Designing an antibody Fv against a DUF2769 domain-containing protein

The target is a DUF2769 domain-containing protein from Methanovulcanius yangii.

Target sequence: MEKFLEMQKKMEEMSPEEKSEMIAKLRGMCICPQCASYTECMKEKDELIYCATGQSECLVRMKECICDECPVKPMMGLINTSYCMQGSEKELRGL

Starting Fv, numbered sequentially along each chain: VH: EVQLVESGGGLVQPKGSLKLSCATSGFDFSFYFMHWVRQAPGKDLEWVARILIFMDVEATYYAASVKDRITISRDDSQSMLYLEMNSLRSEDTAMYYCVREVRIGPGLVFDFWGQGTTLTVSS VL: EIQMTQTTSSLSASLGDRVTISCRASQDIRNLLNWYQQQPDGAVKLLIYYASKLHSGVPSRFSGSGSGTDYSLTITNLEQEDIATYFCQQDLKKPSTFGGGTKLEIK

Structure prediction before any mutation:
């Protein structure tokens, strides 16, 4: 089973508490605030992990994309980029 | 009462090996990237390595200056961080700190540091 | 790598004084700049993150400022416990890098 699909299956089996802990860890690994595309609007809303949460309403234009440098990407088997503009990994895969 | 306590430092000969340990308590160890940062006498702080285990996937990263000679590892069940160093050189002489990384707002910061353990590589 | 420069390696001041410690980055780091205090016994603690945000439990006499490539740490009303070495750190790009430190002594 492909790593992303395996991780999604594991997440579907998690309790609400386990999911909350996993989301907290993902937020801790996120490097979106280091990206030039991360705006003050995003900062004020404390937005993170667009790869899981989807497109930001704050973003009008991308200045760069650093998703290829993010530890979440290899750990969760992510294959797309520009999640803050385009949507979550799940959405981009049509899942 | 977050505590990070390094041990295992000492005097070693060139080309020798040493394993440093960091015992942690007072927080959920598995949540955090853990780092080693070192400071040679009279020199700048230098980041050495970091590690996280997430859903049984290990992420390790190393400074170029130490790659292939140093291995970072952790045991989340015992709340322990390790640094194994091989082929030691005089430039590895330093105070070694165990460090916790946390996200605070937009920042990724080293919010807790151990007291350090000293490694001295003899001439 | 991003180079961090603290041109002043040491300074002396009197109790109650105001001091400013400078830090310059080799490129724009977009306020991703942290300040740490290393005490004489080696203990290190976080003071300031994101250039100007005071970490919990840090006295308000500490403050951070700056943007782009130029940043400063200001300490007012110096106290005996402020004898330490102060480091800046960028966390925009890996590897995260530190300034050379500024040792503060109180006369």
């Amino acid at each position: 089973m492909e790593k992303f699909l395996e991780m999604q299956k594991k997440m579907e089996e998690m309790s609400p508490e386990e999911k909350s802990e996993m989301i907290a860890k993902l937020r801790g690994m996120c490097i979106c605030p280091q990206c030039a595309s991360y705006t003050e609007c995003m900062k004020e809303k404390d937005e993170l992990i667009y790869c899981a949460t989807g497109q930001s309403e704050c973003l009008v234009r991308m200045k760069e994309c650093i998703c290829d440098e993010c530890p979440v990407k290899p750990m969760m088997g992510l294959i797309n980029t520009s999640y803050c503009m385009q949507g979550s990994e799940k959405e981009l895969r049509g899942l | 009462e977050v505590q990070l306590v390094e041990s295992g430092g000492g005097l070693v000969q060139p080309k020798g090996s040493l394993k440093l340990s960091c015992a942690t308590s007072g927080f959920d160890f598995s949540f955090y990237f853990m780092h080693w940062v070192r400071q040679a006498p009279g020199k700048d702080l230098e980041w050495v390595a970091r590690i996280l285990i997430f859903m049984d996937v290990e992420a390790t990263y190393y400074a170029a200056s130490v790659k292939d000679r140093i291995t970072i590892s952790r045991d989340d069940s015992q709340s322990m961080l390790y640094l194994e160093m091989n082929s030691l050189r005089s430039e590895d002489t330093a105070m070694y700190y165990c460090v916790r990384e946390v996200r605070i707002g937009p920042g990724l910061v080293f919010d807790f540091w151990g007291q350090g353990t000293t490694l001295t590589v003899s001439s | 790598e991003i180079q961090m420069t603290q041109t002043t390696s040491s300074l002396s001041a009197s109790l109650g004084d105001r001091v400013t410690i400078s830090c310059r980055a080799s490129q724009d780091i977009r306020n991703l700049l942290n300040w740490y205090q290393q005490q004489p016994d080696g203990a290190v603690k976080l003071l300031i993150y994101y250039a100007s945000k005071l970490h919990s439990g840090v006295p308000s006499r500490f403050s951070g400022s700056g943007s782009g490539t130029d940043y400063s740490l200001t300490i007012t009303n110096l106290e005996q416990e402020d004898i330490a070495t102060y480091f800046c750190q960028q966390d925009l790009k890996k590897p995260s890098t530190f300034g050379g430190g500024t040792k503060l002594e109180i006369k």

All structures and effects on binding described here come from computation, not experiment.

1. VH Pro106, in CDR-H3, rests against target Lys43. What does VH P106Q do? Prediction: Computed binding is essentially unchanged, and the starting design remains the running best. Glutamine keeps the Lys43 contact, reaches target Pro33 and forms a backbone hydrogen bond with Gln34, yet these additions bring no clear gain.

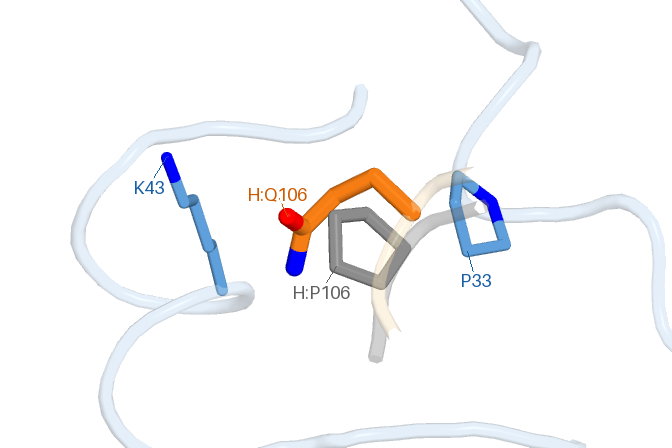
VH P106Q beside target Pro33 and Lys43, with the old side chain gray, the new one orange and target residues blue. The close-ups each come from a single predicted structure, whose polar contacts are dashed; the discussion ignores those that don't recur across predictions.

2. VH Val57 touches target Met75, VH Pro106 touches Lys43, and VH Arg103 hydrogen-bonds to the backbone of Arg27 and Cys30. VL Arg30 bonds to the target's Gln34 backbone and pairs with Glu64. How does VH V57L/R103M/P106H with VL R30Y fare? Prediction: The candidate comes out far behind, with no reliable modelled placement, and is dropped. Losing both arginines' hydrogen bonds is a plausible cause, but no mutation can be blamed individually.

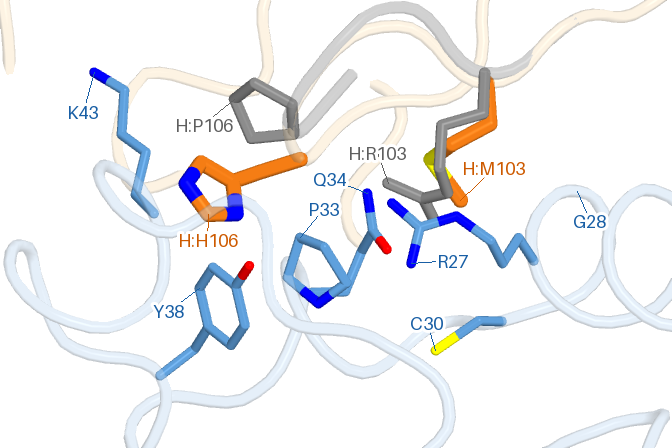
VH R103M/P106H overlaid on the earlier design's pose, near target Arg27, Cys30, Pro33 and Lys43.

3. VL Arg30, in CDR-L1, contacts target Ala36 as well as Gln34 and Glu64. What follows from VL R30K? Prediction: Computed binding goes down, so arginine stays. Lysine only grazes target Cys35 and Ala36, losing the hydrogen bond and salt bridge, and a new contact between VL Leu92 and Gln34 does not compensate. Positive charge alone seems insufficient without arginine's reach and multiple hydrogen-bond donors.

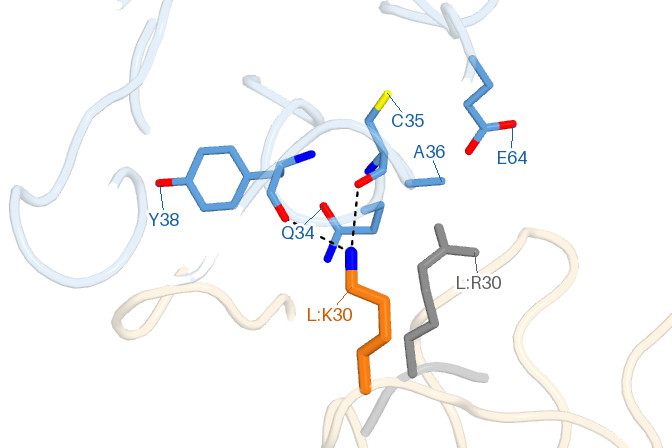
VL R30K near target Gln34, Cys35, Ala36 and Glu64.

4. VH Phe54, in CDR-H2, sits among target Met22, Lys25, Leu26, Met29, Met75 and Met76. What is the effect of VH F54V? Prediction: The modelled interface deteriorates sharply, leaving no trustworthy arrangement of the partners, and phenylalanine is retained. Valine is hydrophobic too, but probably too short to fill this methionine-rich pocket between helices.

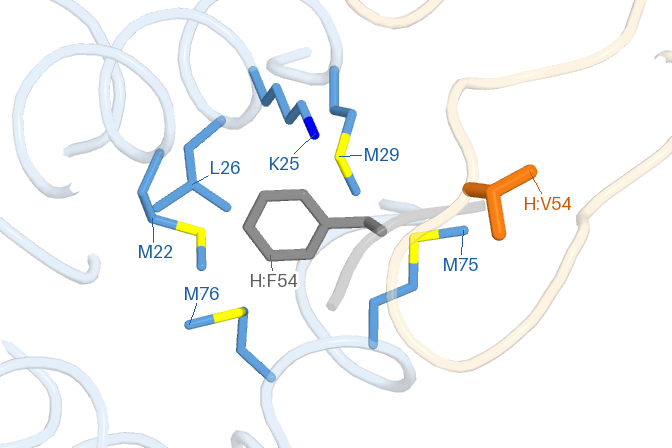
VH F54V amid target Met22, Lys25, Leu26, Met29, Met75 and Met76.

5. VH Val57 meets target Met75, VH Arg103 bonds to the Arg27 and Cys30 backbone, and VL Asp91 brushes Gln34. What happens with VH V57N/R103K and VL D91T? Prediction: The set is predicted to impair binding severely and is discarded. The complex cannot be modelled with confidence. Lysine may fail to reproduce arginine's hydrogen bonds, and asparagine is a polar neighbor for methionine, but these effects are not separated.

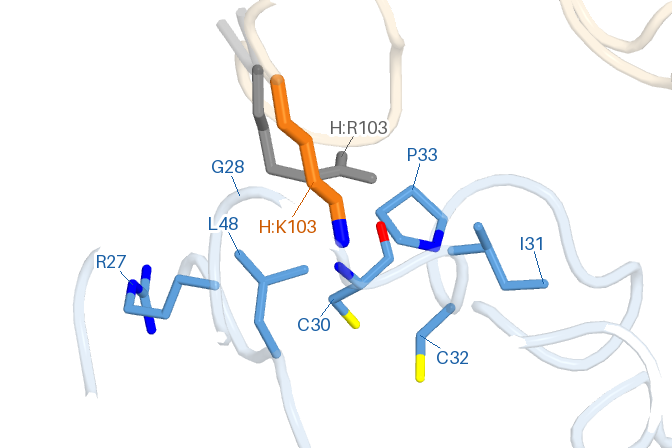
VH R103K superimposed on the earlier design's pose, near target Arg27, Cys30, Pro33 and Leu48.

6. Besides its hydrogen bonds, VH Arg103 lies against target Pro33 and Leu48. How does VH R103I alone compare? Prediction: Computed binding falls steeply, no dependable pose emerges, and arginine stays. Isoleucine's side chain cannot donate hydrogen bonds to backbone carbonyls. With the methionine and lysine candidates, this suggests a specific need for arginine's long, flat-tipped side chain.

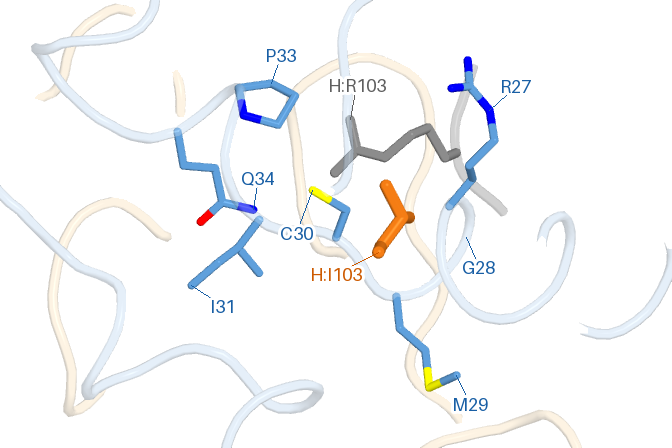
VH R103I near target Arg27, Cys30 and Pro33.

7. VH Leu52, in CDR-H2, contacts target Met29 and Met75. What does VH L52I change? Prediction: The modelled interaction gets stronger, making this the running best. Isoleucine keeps Met75 and trades Met29 for Pro71. Elsewhere, VH Pro106 gains target Pro33 and VL Asp91 and Leu92 engage Gln34, while VH Phe33 loses Pro71 and VH Ala59 loosens from Met75. The shifted branch may let the whole Fv settle differently.

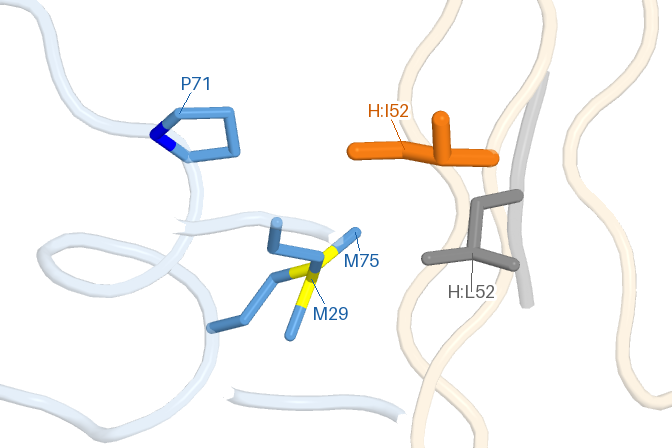
VH L52I with target Met29, Pro71 and Met75.

8. VL Leu32, in CDR-L1, leans on target Gln34. What comes of VL L32F? Prediction: Computed binding goes up, and the mutation is carried forward. The ring covers both target Pro33 and Gln34, and aromatic faces generally suit proline. VL Arg30 gains a hydrogen bond to the Cys35 backbone but leaves Ala36, and VH Pro106 leaves Lys43.

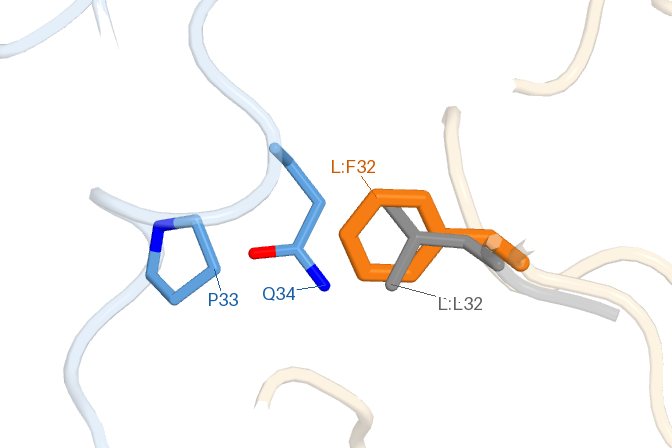
VL L32F beside target Pro33 and Gln34.

9. VH Phe33 touches target Lys25 and Met29, VL Phe32 covers Pro33 and Gln34, and VL Leu92 meets Gln34. Where does VH F33Y with VL F32T/L92F land? Prediction: Far behind the running best, so it is set aside. Tyrosine contacts target Gly28 and Met29, threonine makes no lasting contact, and VL Phe92 only skims Gln34. Uncovering Pro33 probably contributes, given the preceding candidate, though the other mutations may matter too.

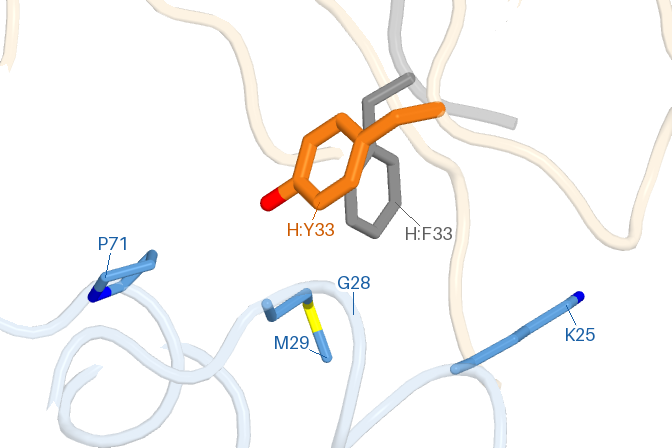
VH F33Y near target Lys25, Gly28, Met29 and Pro71.

10. VH Phe31 contacts target Ala24 and Lys25, and VL Leu92 contacts Gln34. VH Ala59 grazes Met75, while VH Leu108 grazes Gly28, Cys30 and Gln34. What do VH F31L/A59L/L108N and VL L92F do together? Prediction: The modelled interface improves, giving a new running best. VH Leu31 moves to target Glu21, VH Leu59 reaches Pro71 and Met75, VH Asn108 hydrogen-bonds to the Gly28 backbone, and VL Phe92 stays on Gln34. Firming up marginal contacts may explain the gain, despite VH Asp28 now lying near the like-charged Glu21, but the credit belongs to the set.

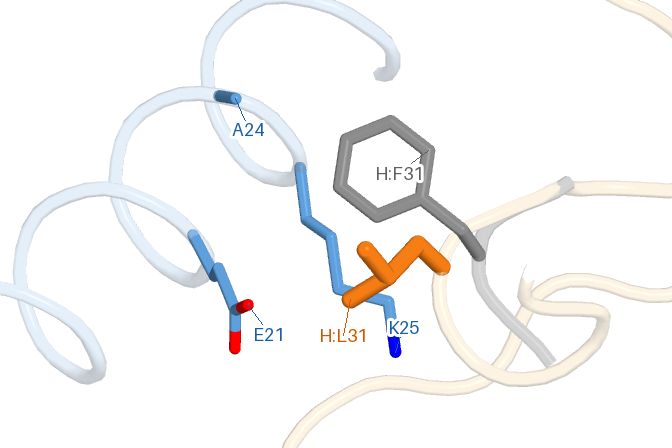
VH F31L near target Glu21, Ala24 and Lys25.

11. VH Pro106 now rests on target Pro33. What is the result of VH P106V? Prediction: Computed binding holds level, and the running best stands. Valine touches both Pro33 and Lys43, and VH Leu59 gains target Pro74. As with glutamine, added contact here seems to count for little.

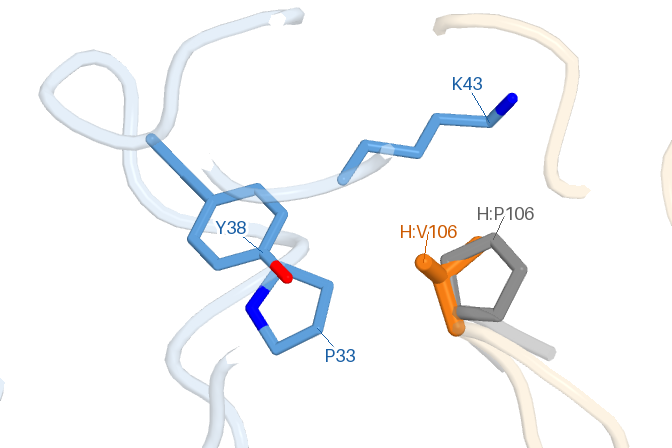
VH P106V with target Pro33, Tyr38 and Lys43.

12. VH Glu58, in CDR-H2, has no persistent target contact. What does VH E58I do? Prediction: The modelled interaction is about as strong as before, and the mutation is not adopted. Isoleucine does not engage the target either, which probably explains why losing the charge matters little.

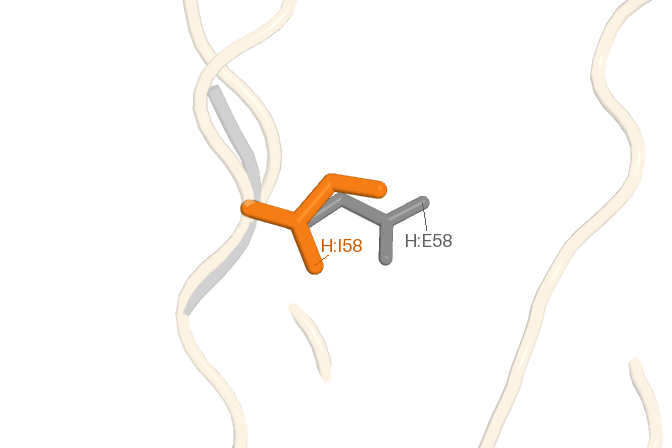
VH E58I, with no target residue near enough to draw.

13. VL Ser96, in CDR-L3, also lacks a stable target contact. How does VL S96W fare? Prediction: It comes out roughly even, so serine remains. Even tryptophan finds no steady partner, suggesting that bulk here adds nothing to the interface.

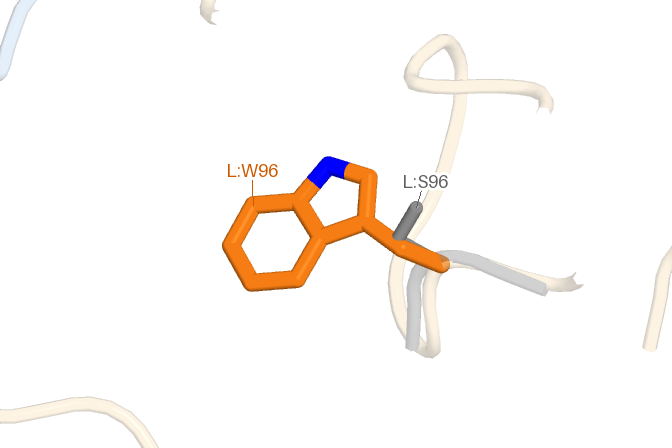
VL S96W, with no target residue within drawing range.

14. VH Ser30 makes a backbone hydrogen bond with target Lys25, VH Leu31 touches Glu21, VH Phe54 fills the methionine-rich pocket, and VH Pro106 meets Pro33. What about VH S30Y/L31Y/F54M/P106I? Prediction: The modelled interface neither improves nor deteriorates appreciably, and the running best is kept. VH Tyr30 preserves the backbone bond, VH Tyr31 hydrogen-bonds to Glu21 and touches Met22, and VH Ile106 adds Lys43. VH Met54 retains phenylalanine's partners, so the pocket may need hydrophobic reach more than aromaticity, although the other mutations could mask a cost.

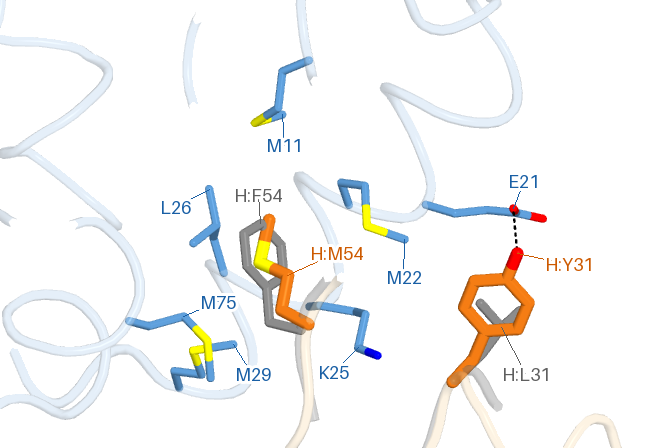
VH L31Y/F54M near target Glu21, Met22, Lys25, Leu26, Met29 and Met75.

15. VL Asp91 forms a backbone hydrogen bond with target Gln34, while VH Val109 and VL Lys94 have no regular target contact. What follows from VH V109P with VL D91T/K94M? Prediction: Computed binding drops heavily, and all are rejected. Threonine keeps the bond, and the other new residues stay off the target. However, VH Ile53 loses its backbone bond to Lys25, VH Phe33 loses Lys25, and VH Leu31 shifts from Glu21 to Lys25. The mutated residues' contacts do not explain the loss, though proline might distort CDR-H3.

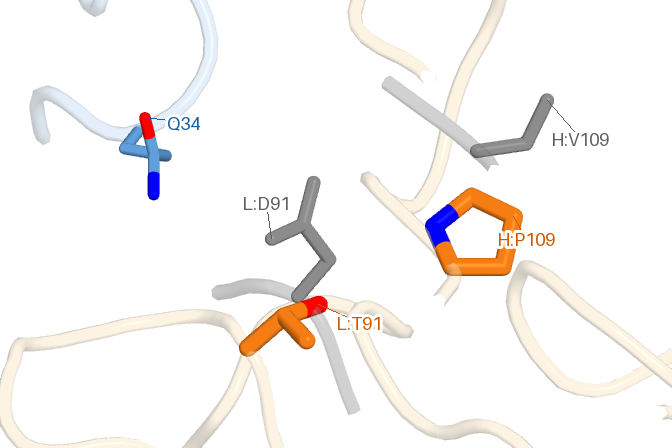
VL D91T and VH V109P, shown with target Gln34.

16. VH Ile53 has a backbone hydrogen bond with target Lys25, VH Glu58 has no steady partner, and VH Pro106 touches Pro33. How does VH I53E/E58I/P106V compare? Prediction: The candidate comes out ahead and becomes the running best. Glutamate keeps the backbone bond and adds a salt bridge to Lys25, valine touches Pro33 and Lys43, and VH Ile58 stays clear. Since E58I and P106V were each neutral alone, the salt bridge is the likeliest cause, but I53E is never tested separately.

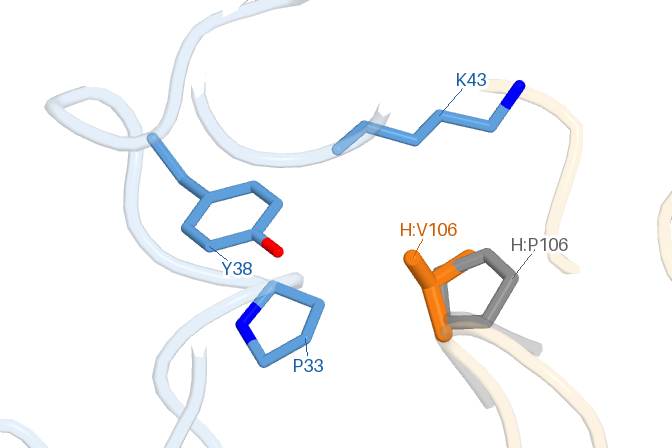
VH P106V next to target Pro33, Tyr38 and Lys43.

Candidate 16 is the overall best, with a confidently modelled interface and predicted binding far better than at the start. It carries VH F31L/L52I/I53E/E58I/A59L/P106V/L108N and VL L32F/L92F.

Final sequence: VH: EVQLVESGGGLVQPKGSLKLSCATSGFDFSLYFMHWVRQAPGKDLEWVARIIEFMDVILTYYAASVKDRITISRDDSQSMLYLEMNSLRSEDTAMYYCVREVRIGVGNVFDFWGQGTTLTVSS VL: EIQMTQTTSSLSASLGDRVTISCRASQDIRNFLNWYQQQPDGAVKLLIYYASKLHSGVPSRFSGSGSGTDYSLTITNLEQEDIATYFCQQDFKKPSTFGGGTKLEIK

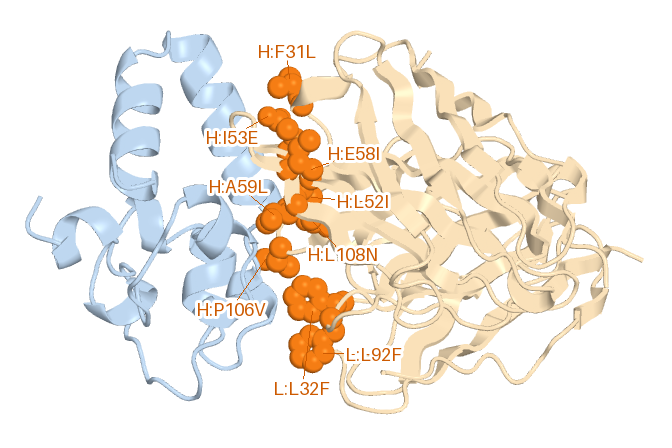
The whole final complex, with the target pale blue, the binder pale orange and side chains that differ from the start as orange spheres.

Against this target, the predictions favor a hydrophobic CDR-H2 on the methionine-rich helices. VH position 54 needs a large nonpolar side chain, phenylalanine or possibly methionine, and VH position 52 does better with isoleucine than leucine. VH Met55, Val57 and Leu59 extend this patch. The predictions also favor arginine at VH 103 and VL 30, both bonding to target backbone, and phenylalanine at VL 32 over target Pro33 and Gln34. Glutamate at VH 53 facing target Lys25 and asparagine at VH 108 facing Gly28 look useful, though both are supported only in combinations.

The results argue against shrinking VH Phe54 to valine or replacing either arginine, even with lysine. The combinations containing VL F32T or VH V109P with VL D91T/K94M are also best avoided. VH 106 tolerates several side chains, and the substitutions tried alone there, at VH 58 and at VL 96 offer no clear predicted benefit.